# Design review: a minibinder for a Gloeobacter CGNR zinc finger protein

Target, a zinc finger CGNR domain-containing protein from Gloeobacter: MKSACLELLNSEEHDYRGSGLTTDRMNDRYWLPAFLKRWNLETDPSPGEEERAGLIALRSLLRAMVMQRAADAPLSAEQVKAFNALLLPVPLRYHLGEQGGGYRLELLPVVRDWQWVLSEIALSFAEVLVDPQRFRRLKVCENHDCRWVFYDRSKGCTRRWCEDSTCGNLLKVRRFRKRQAASRAEK

Starting binder, 65 residues: MEFSRFDAYILAFAKIALRRALARGESAEAIEEIKRLIVALVDPDTRKRIRSRLDELEDELRRRR

A model of the two together, with the target as the first chain:
């Protein structure tokens, strides 16, 4: 699953090795314009500080909701109420587009403003949320230093970390070292 | 009594909605409807505080222009 909500959730990055280093892409003045362009969410005028703060609030709310999923707990009433504040009316129109020799029916905004941007990102999360089989696949990496949110595409929904090449290998090394230390203590 | 973390999120999102409505020149009735929708989302015991904050936000946003 590639979606605006996942990229937003992961825009605050943590060093998976546990250094404590945090990189917030919202502090990079080039990241937000590129993010909006990647997801076709550009606005006129460009977002200012209040718009950025709203997006940060959305990221925080979505993370709180994902943490409920990770704990196998239902969303709180407060979380659902806050989420619904993103779904205030936004004028849309249908558009018949051409794509790859066929046609697509699209919903486009009448005006590309910041309310529309927040609602689009919220809706990308809602599409997963309303399908329990998809929502259970939305996970947080078991490496607590990493905090990466990912969508588990494995057949049995069995992935426990974001990437094998990073946290997968790190956790395997940590497990090996624990067994090695336990074996030495027995001697 | 302080706003909960989630009521604070609601106010942040509400500011964006009000700013949009004012920038588009929407009627006083449309702006009032936005406020009513938002107030309905919060617990009854915080509704007066939320409503008061929404009225302040509208006034602040109008003063910018």

The site was largely helical, with a hydrophobic patch formed by target A57, L58, L61, A82, A85 and L86. Binder helix 1 laid F6, Y9, I10 and F13 across it and set I16 against target W114 and L118. Binder K15, R19 and R20 reached the target's acidic E50, E51 and D113, while helix 2 covered target N84, A85, L88 and P89.

All structures and binding outcomes here were computed from modelled complexes, not measured. Each candidate was compared with the parent sequence, the best design up to that point.

## 1. I16Y

The predicted effect of I16Y was negative. In helix 1, the isoleucine had fitted against target E51, W114, Q115 and L118, whereas the tyrosine variant could not be placed reliably. A bulky ring may have been too much for this space.

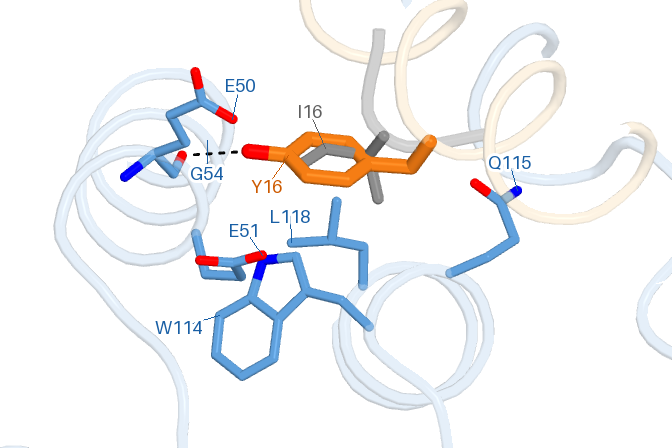
I16Y near target E51, W114, Q115 and L118, with the old side chain gray, the new one orange and target residues blue. The close-ups each come from a single predicted structure, whose polar contacts are dashed; only those that persist from model to model count as bonds in the text.

## 2. Y9M

Y9M scored below the parent sequence. The helix 1 tyrosine had rested on target A57, S60 and L61, and with methionine no convincing complex emerged. At this stage the binder may have depended on the rigid tyrosine for its seating.

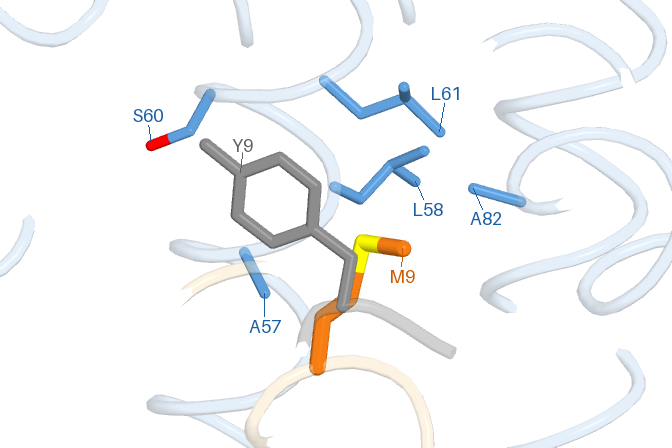
Y9M with target A57, S60 and L61.

## 3. L41Y

L41Y left predicted binding about the same and was not kept. The helix 2 tyrosine retained leucine's contacts with target N84 and A85 and added K81. However, binder F6 lost target A82 and binder F13 lost target A85, which may have offset the gain.

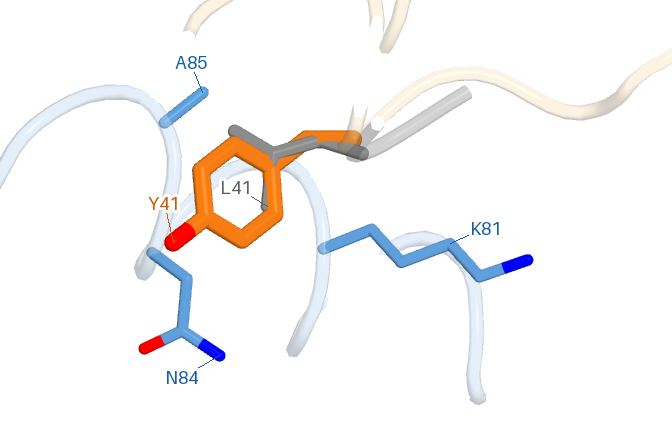
L41Y beside target K81, N84 and A85.

## 4. K15R

K15R scored level with the parent sequence, so lysine stayed. Both side chains reached from helix 1 to lie against target E50 and form a salt bridge, suggesting that either positive group could serve.

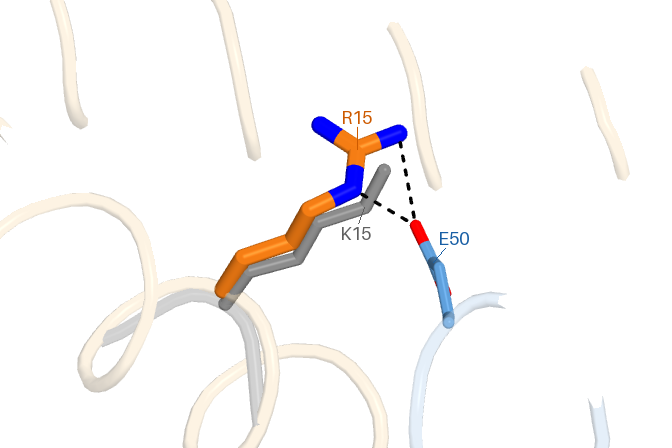
K15R next to target E50.

## 5. R24H

R24H was expected to leave affinity essentially unchanged and was set aside. The arginine, late in helix 1, had only grazed target V111 and D113. Histidine settled against V111, but binder I16 lost contact with target E51.

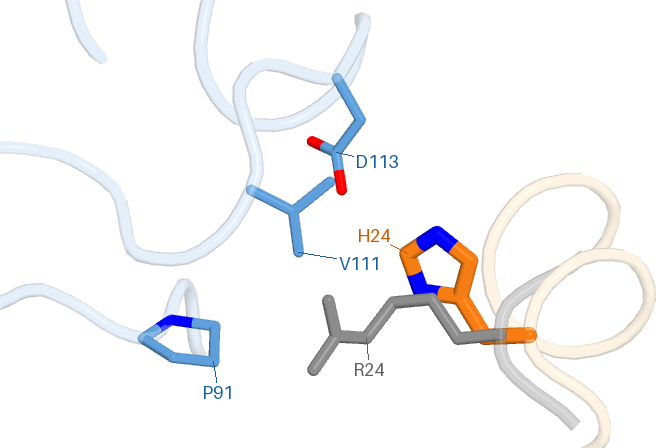
R24H with target P91, V111 and D113.

## 6. A17G

A17G was predicted to diminish binding. The alanine had made only glancing contact with target L88 and Q115, which hardly explained why the variant lacked a dependable binding mode. Glycine favors helices less than alanine and may have loosened helix 1.

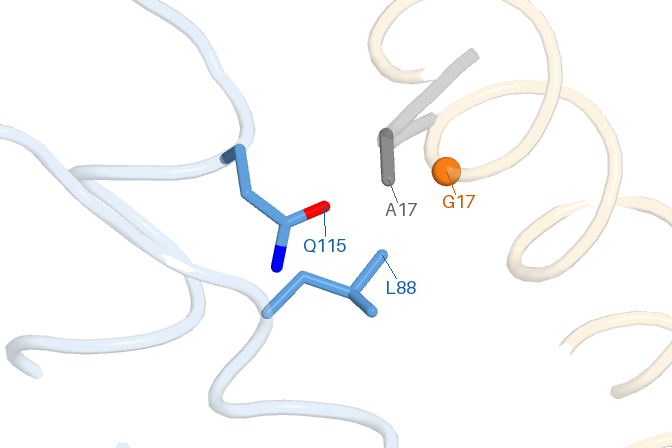
A17G near target L88 and Q115.

## 7. Y9F

The Y9F candidate was expected to be a weaker binder. It kept the ring that had met target A57, S60 and L61, yet its placement was uncertain. Together with Y9M, this suggested a role for the hydroxyl in the starting design, although no hydrogen bond to the target was identified to explain it.

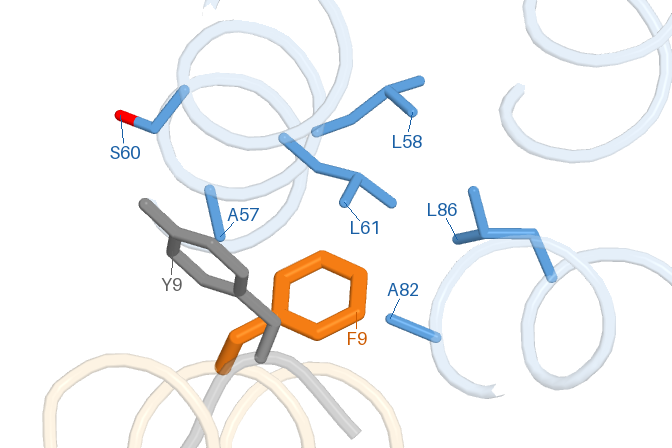
Y9F alongside target A57, S60 and L61.

## 8. R24M

The predicted effect of R24M was neutral, and the starting design remained the parent sequence. Like histidine, methionine turned a marginal contact with target V111 into real packing. That contact alone appeared to be worth little.

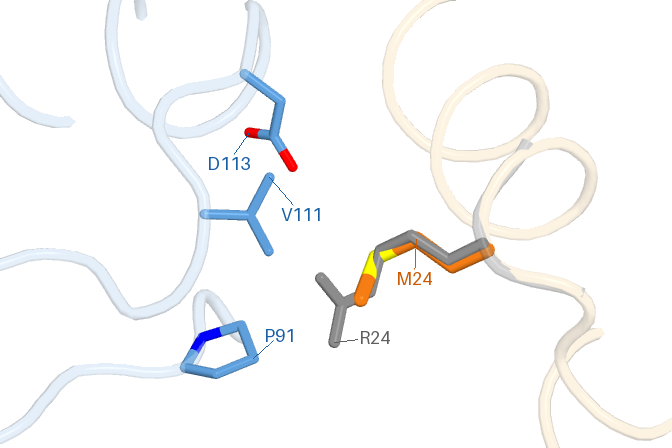
R24M near target P91, V111 and D113.

## 9. I16V

I16V was expected to reduce affinity. Valine is just one carbon smaller than the isoleucine that had met target E51, W114, Q115 and L118, but it gave no well-defined complex. With tyrosine also unfavorable, the position seemed to demand a close match in size.

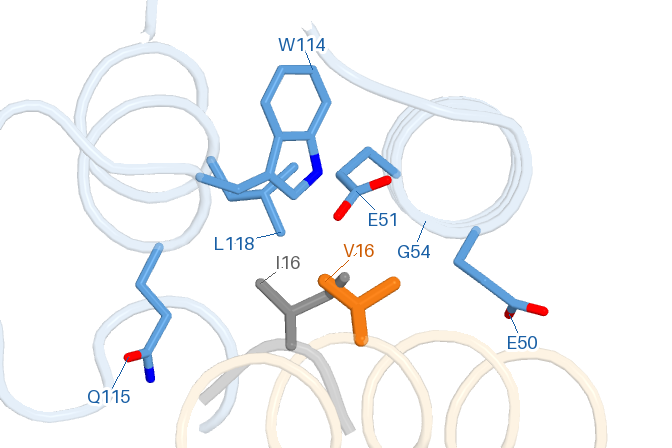
I16V with target E51, W114, Q115 and L118.

## 10. F6Y/L57I

F6Y/L57I scored far above the parent sequence, and both substitutions were carried forward. In helix 1, Y6 preserved phenylalanine's contacts with target L61, A64, E78, Q79 and A82 and added a hydrogen bond to Q79. Binder position 57, in helix 3, had no consistent target contact before or after.

Tyrosine suits a spot where hydrophobic surface meets polar side chains, so the new bond was a plausible cause. Neither substitution was tried alone, however, and the credit could not be assigned.

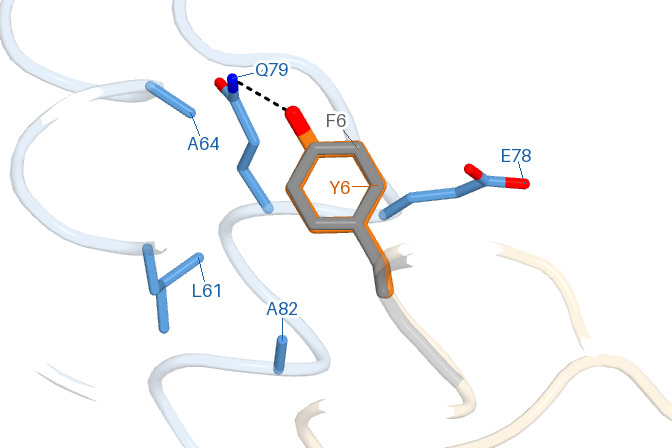
F6Y among target L61, A64, E78, Q79 and A82.

## 11. A12I

A12I was predicted to boost binding and joined the parent sequence. The helix 1 alanine had scarcely reached target A57, while isoleucine packed against it, probably burying more nonpolar surface. Elsewhere, binder R20 gained contact with target P91, binder R19 lost its salt bridge to target E51, and binder I38 lost contact with target A85.

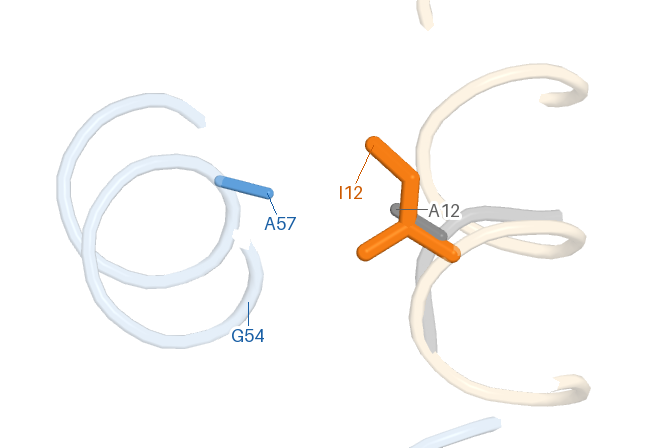
A12I beside target G54 and A57.

## 12. R20S

R20S was expected to enhance affinity and was adopted. The helix 1 arginine had lain against target P91, D113 and Q115, with a salt bridge to D113. Serine still touched D113 and formed a hydrogen bond to the backbone of Q115.

One helical turn along, binder R24 took over the P91 contact and D113 salt bridge and also hydrogen-bonded to target Q115. The smaller residue probably made room for this network, which seemed to outweigh a lost contact between binder Y6 and target A64.

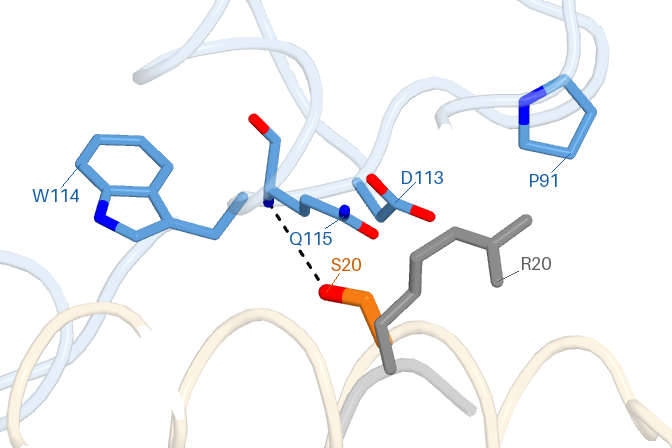
R20S with target P91, D113, W114 and Q115.

## 13. Y9M

On the updated parent sequence, Y9M had a neutral predicted effect and was not retained. Methionine held target S60 and L61 but lost A57, while binder R5 gained a hydrogen bond to target S60. That bond, or the substitutions adopted since candidate 2, may have made the tyrosine dispensable.

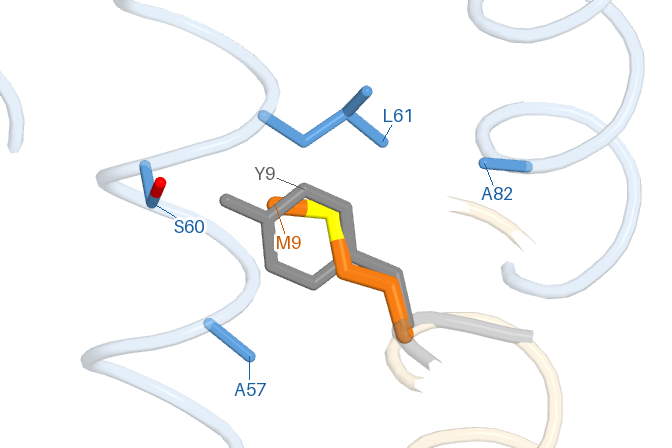
Y9M near target A57, S60, L61 and A82.

## 14. Y9M/L37Q

Y9M/L37Q scored about even with the parent sequence, and neither substitution was kept. M9 again gave up target A57 as binder R5 bonded to target S60. In helix 2, Q37 maintained leucine's contact with target L88 but not P89, at no evident cost.

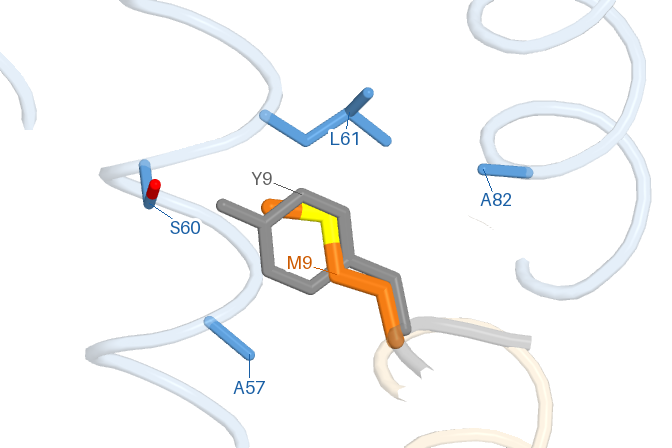
Y9M from the Y9M/L37Q candidate, with target A57, S60, L61 and A82.

## 15. F13K/R19H

The F13K/R19H candidate was expected to be a far weaker binder. In the parent sequence, helix 1 had seated F13 among target A57, L58, L61, A85 and L86, and R19 again bridged to both target E50 and E51. The variant had no reliable bound arrangement.

Lysine would bring a charge into a hydrophobic patch, and mostly neutral histidine would pair poorly with the glutamates. Either or both could have caused the drop.

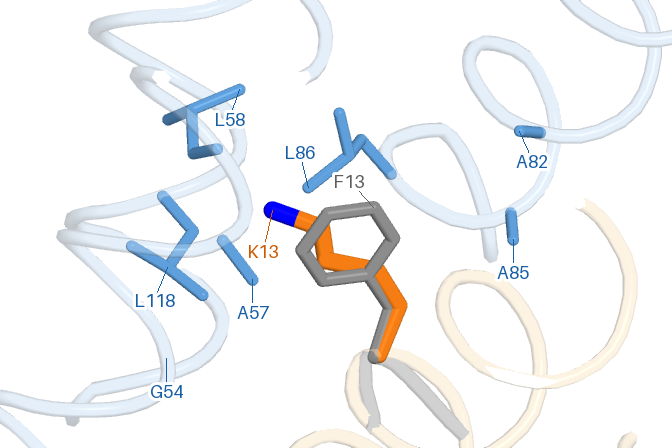
F13K laid onto the earlier design's pose, with target A57, L58, A85 and L86.

## 16. S20T/I38M

S20T/I38M had a negative predicted effect. T20 touched target D113 and Q115 but lacked serine's backbone hydrogen bond, while M38, in helix 2, added target A85 to the existing L88 contact. Binder I16 and A17 both lost target Q115, and binder L37 lost target P89. Threonine's extra methyl group may have disturbed the fit around Q115, though its effect could not be separated from methionine's.

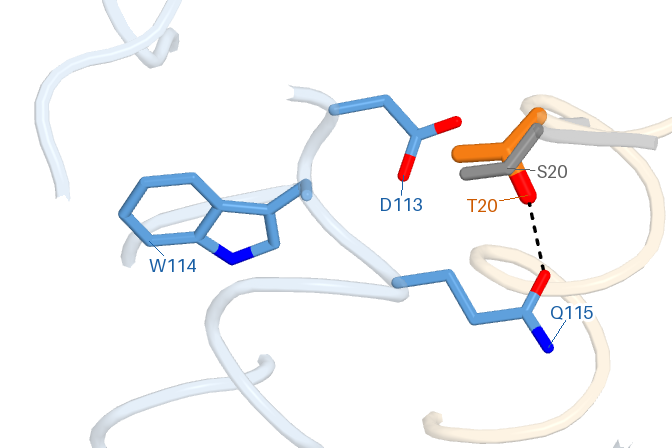
S20T beside target D113, W114 and Q115.

## 17. I38L

I38L was predicted to make little difference to binding, so isoleucine stayed. Leucine kept target L88 and reached A85, as methionine had. Neither candidate suggested a benefit from that added contact.

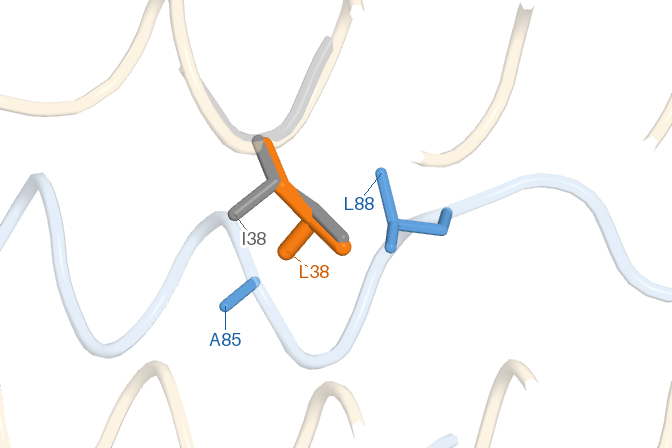
I38L with target A85 and L88.

## 18. L37Q

L37Q alone scored on a par with the parent sequence and was not adopted. Glutamine again stayed against target L88 and let go of P89. This agreed with candidate 14 and suggested that the position tolerated a polar side chain.

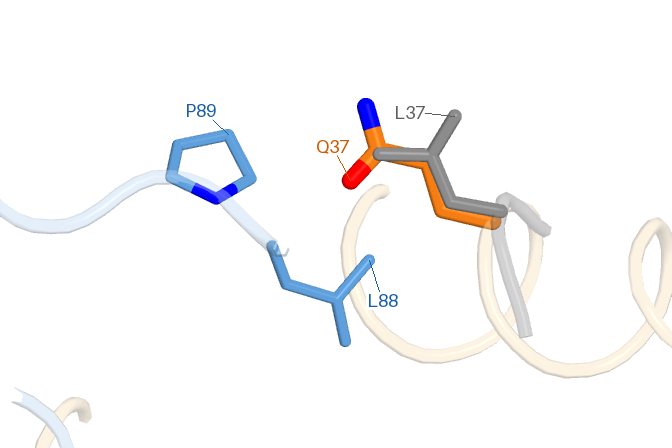
L37Q next to target L88 and P89.

## The best design and what the target wants

Candidate 12, carrying F6Y/A12I/R20S/L57I, was the best overall and was expected to be a far stronger binder than the starting design. Its interface was modelled with confidence.

Final sequence: MEFSRYDAYILIFAKIALRSALARGESAEAIEEIKRLIVALVDPDTRKRIRSRLDEIEDELRRRR

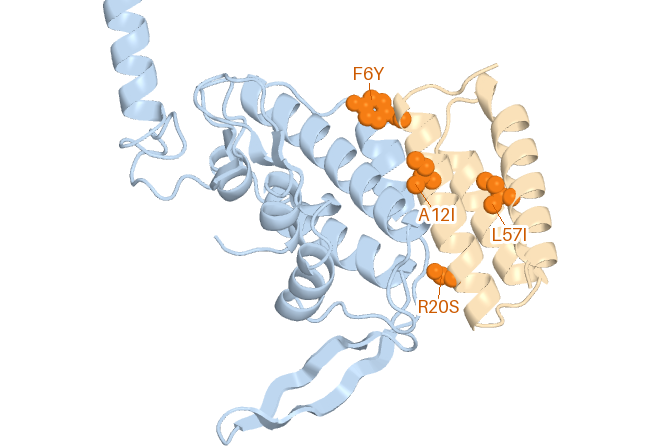
The whole final complex, with the target pale blue, the binder pale orange and the side chains that differ from the start as orange spheres.

The predictions favored an interface carried by binder helix 1, with F13 in the target's hydrophobic patch, I12 against target A57, and I16 fitted to target W114 and L118. Tyrosine at binder position 6 combined packing with a hydrogen bond to target Q79, although its gain was seen only together with L57I.

Around this core, the favored design placed positive side chains at binder positions 15 and 19, facing target E50 and E51, with lysine or arginine serving at 15. Serine was preferred at position 20, where it bonded to the target's Q115 backbone and apparently let binder R24 engage target D113. Replacements at 24 had been neutral only before that network formed. Helix 2 was more permissive, with single substitutions at 37, 38 and 41 changing little.

The predictions argued against tyrosine or valine at binder position 16, glycine at 17, the S20T/I38M pair and especially F13K/R19H. Tyrosine remained the safest choice at position 9, since methionine was tolerated there only after the interface had improved elsewhere.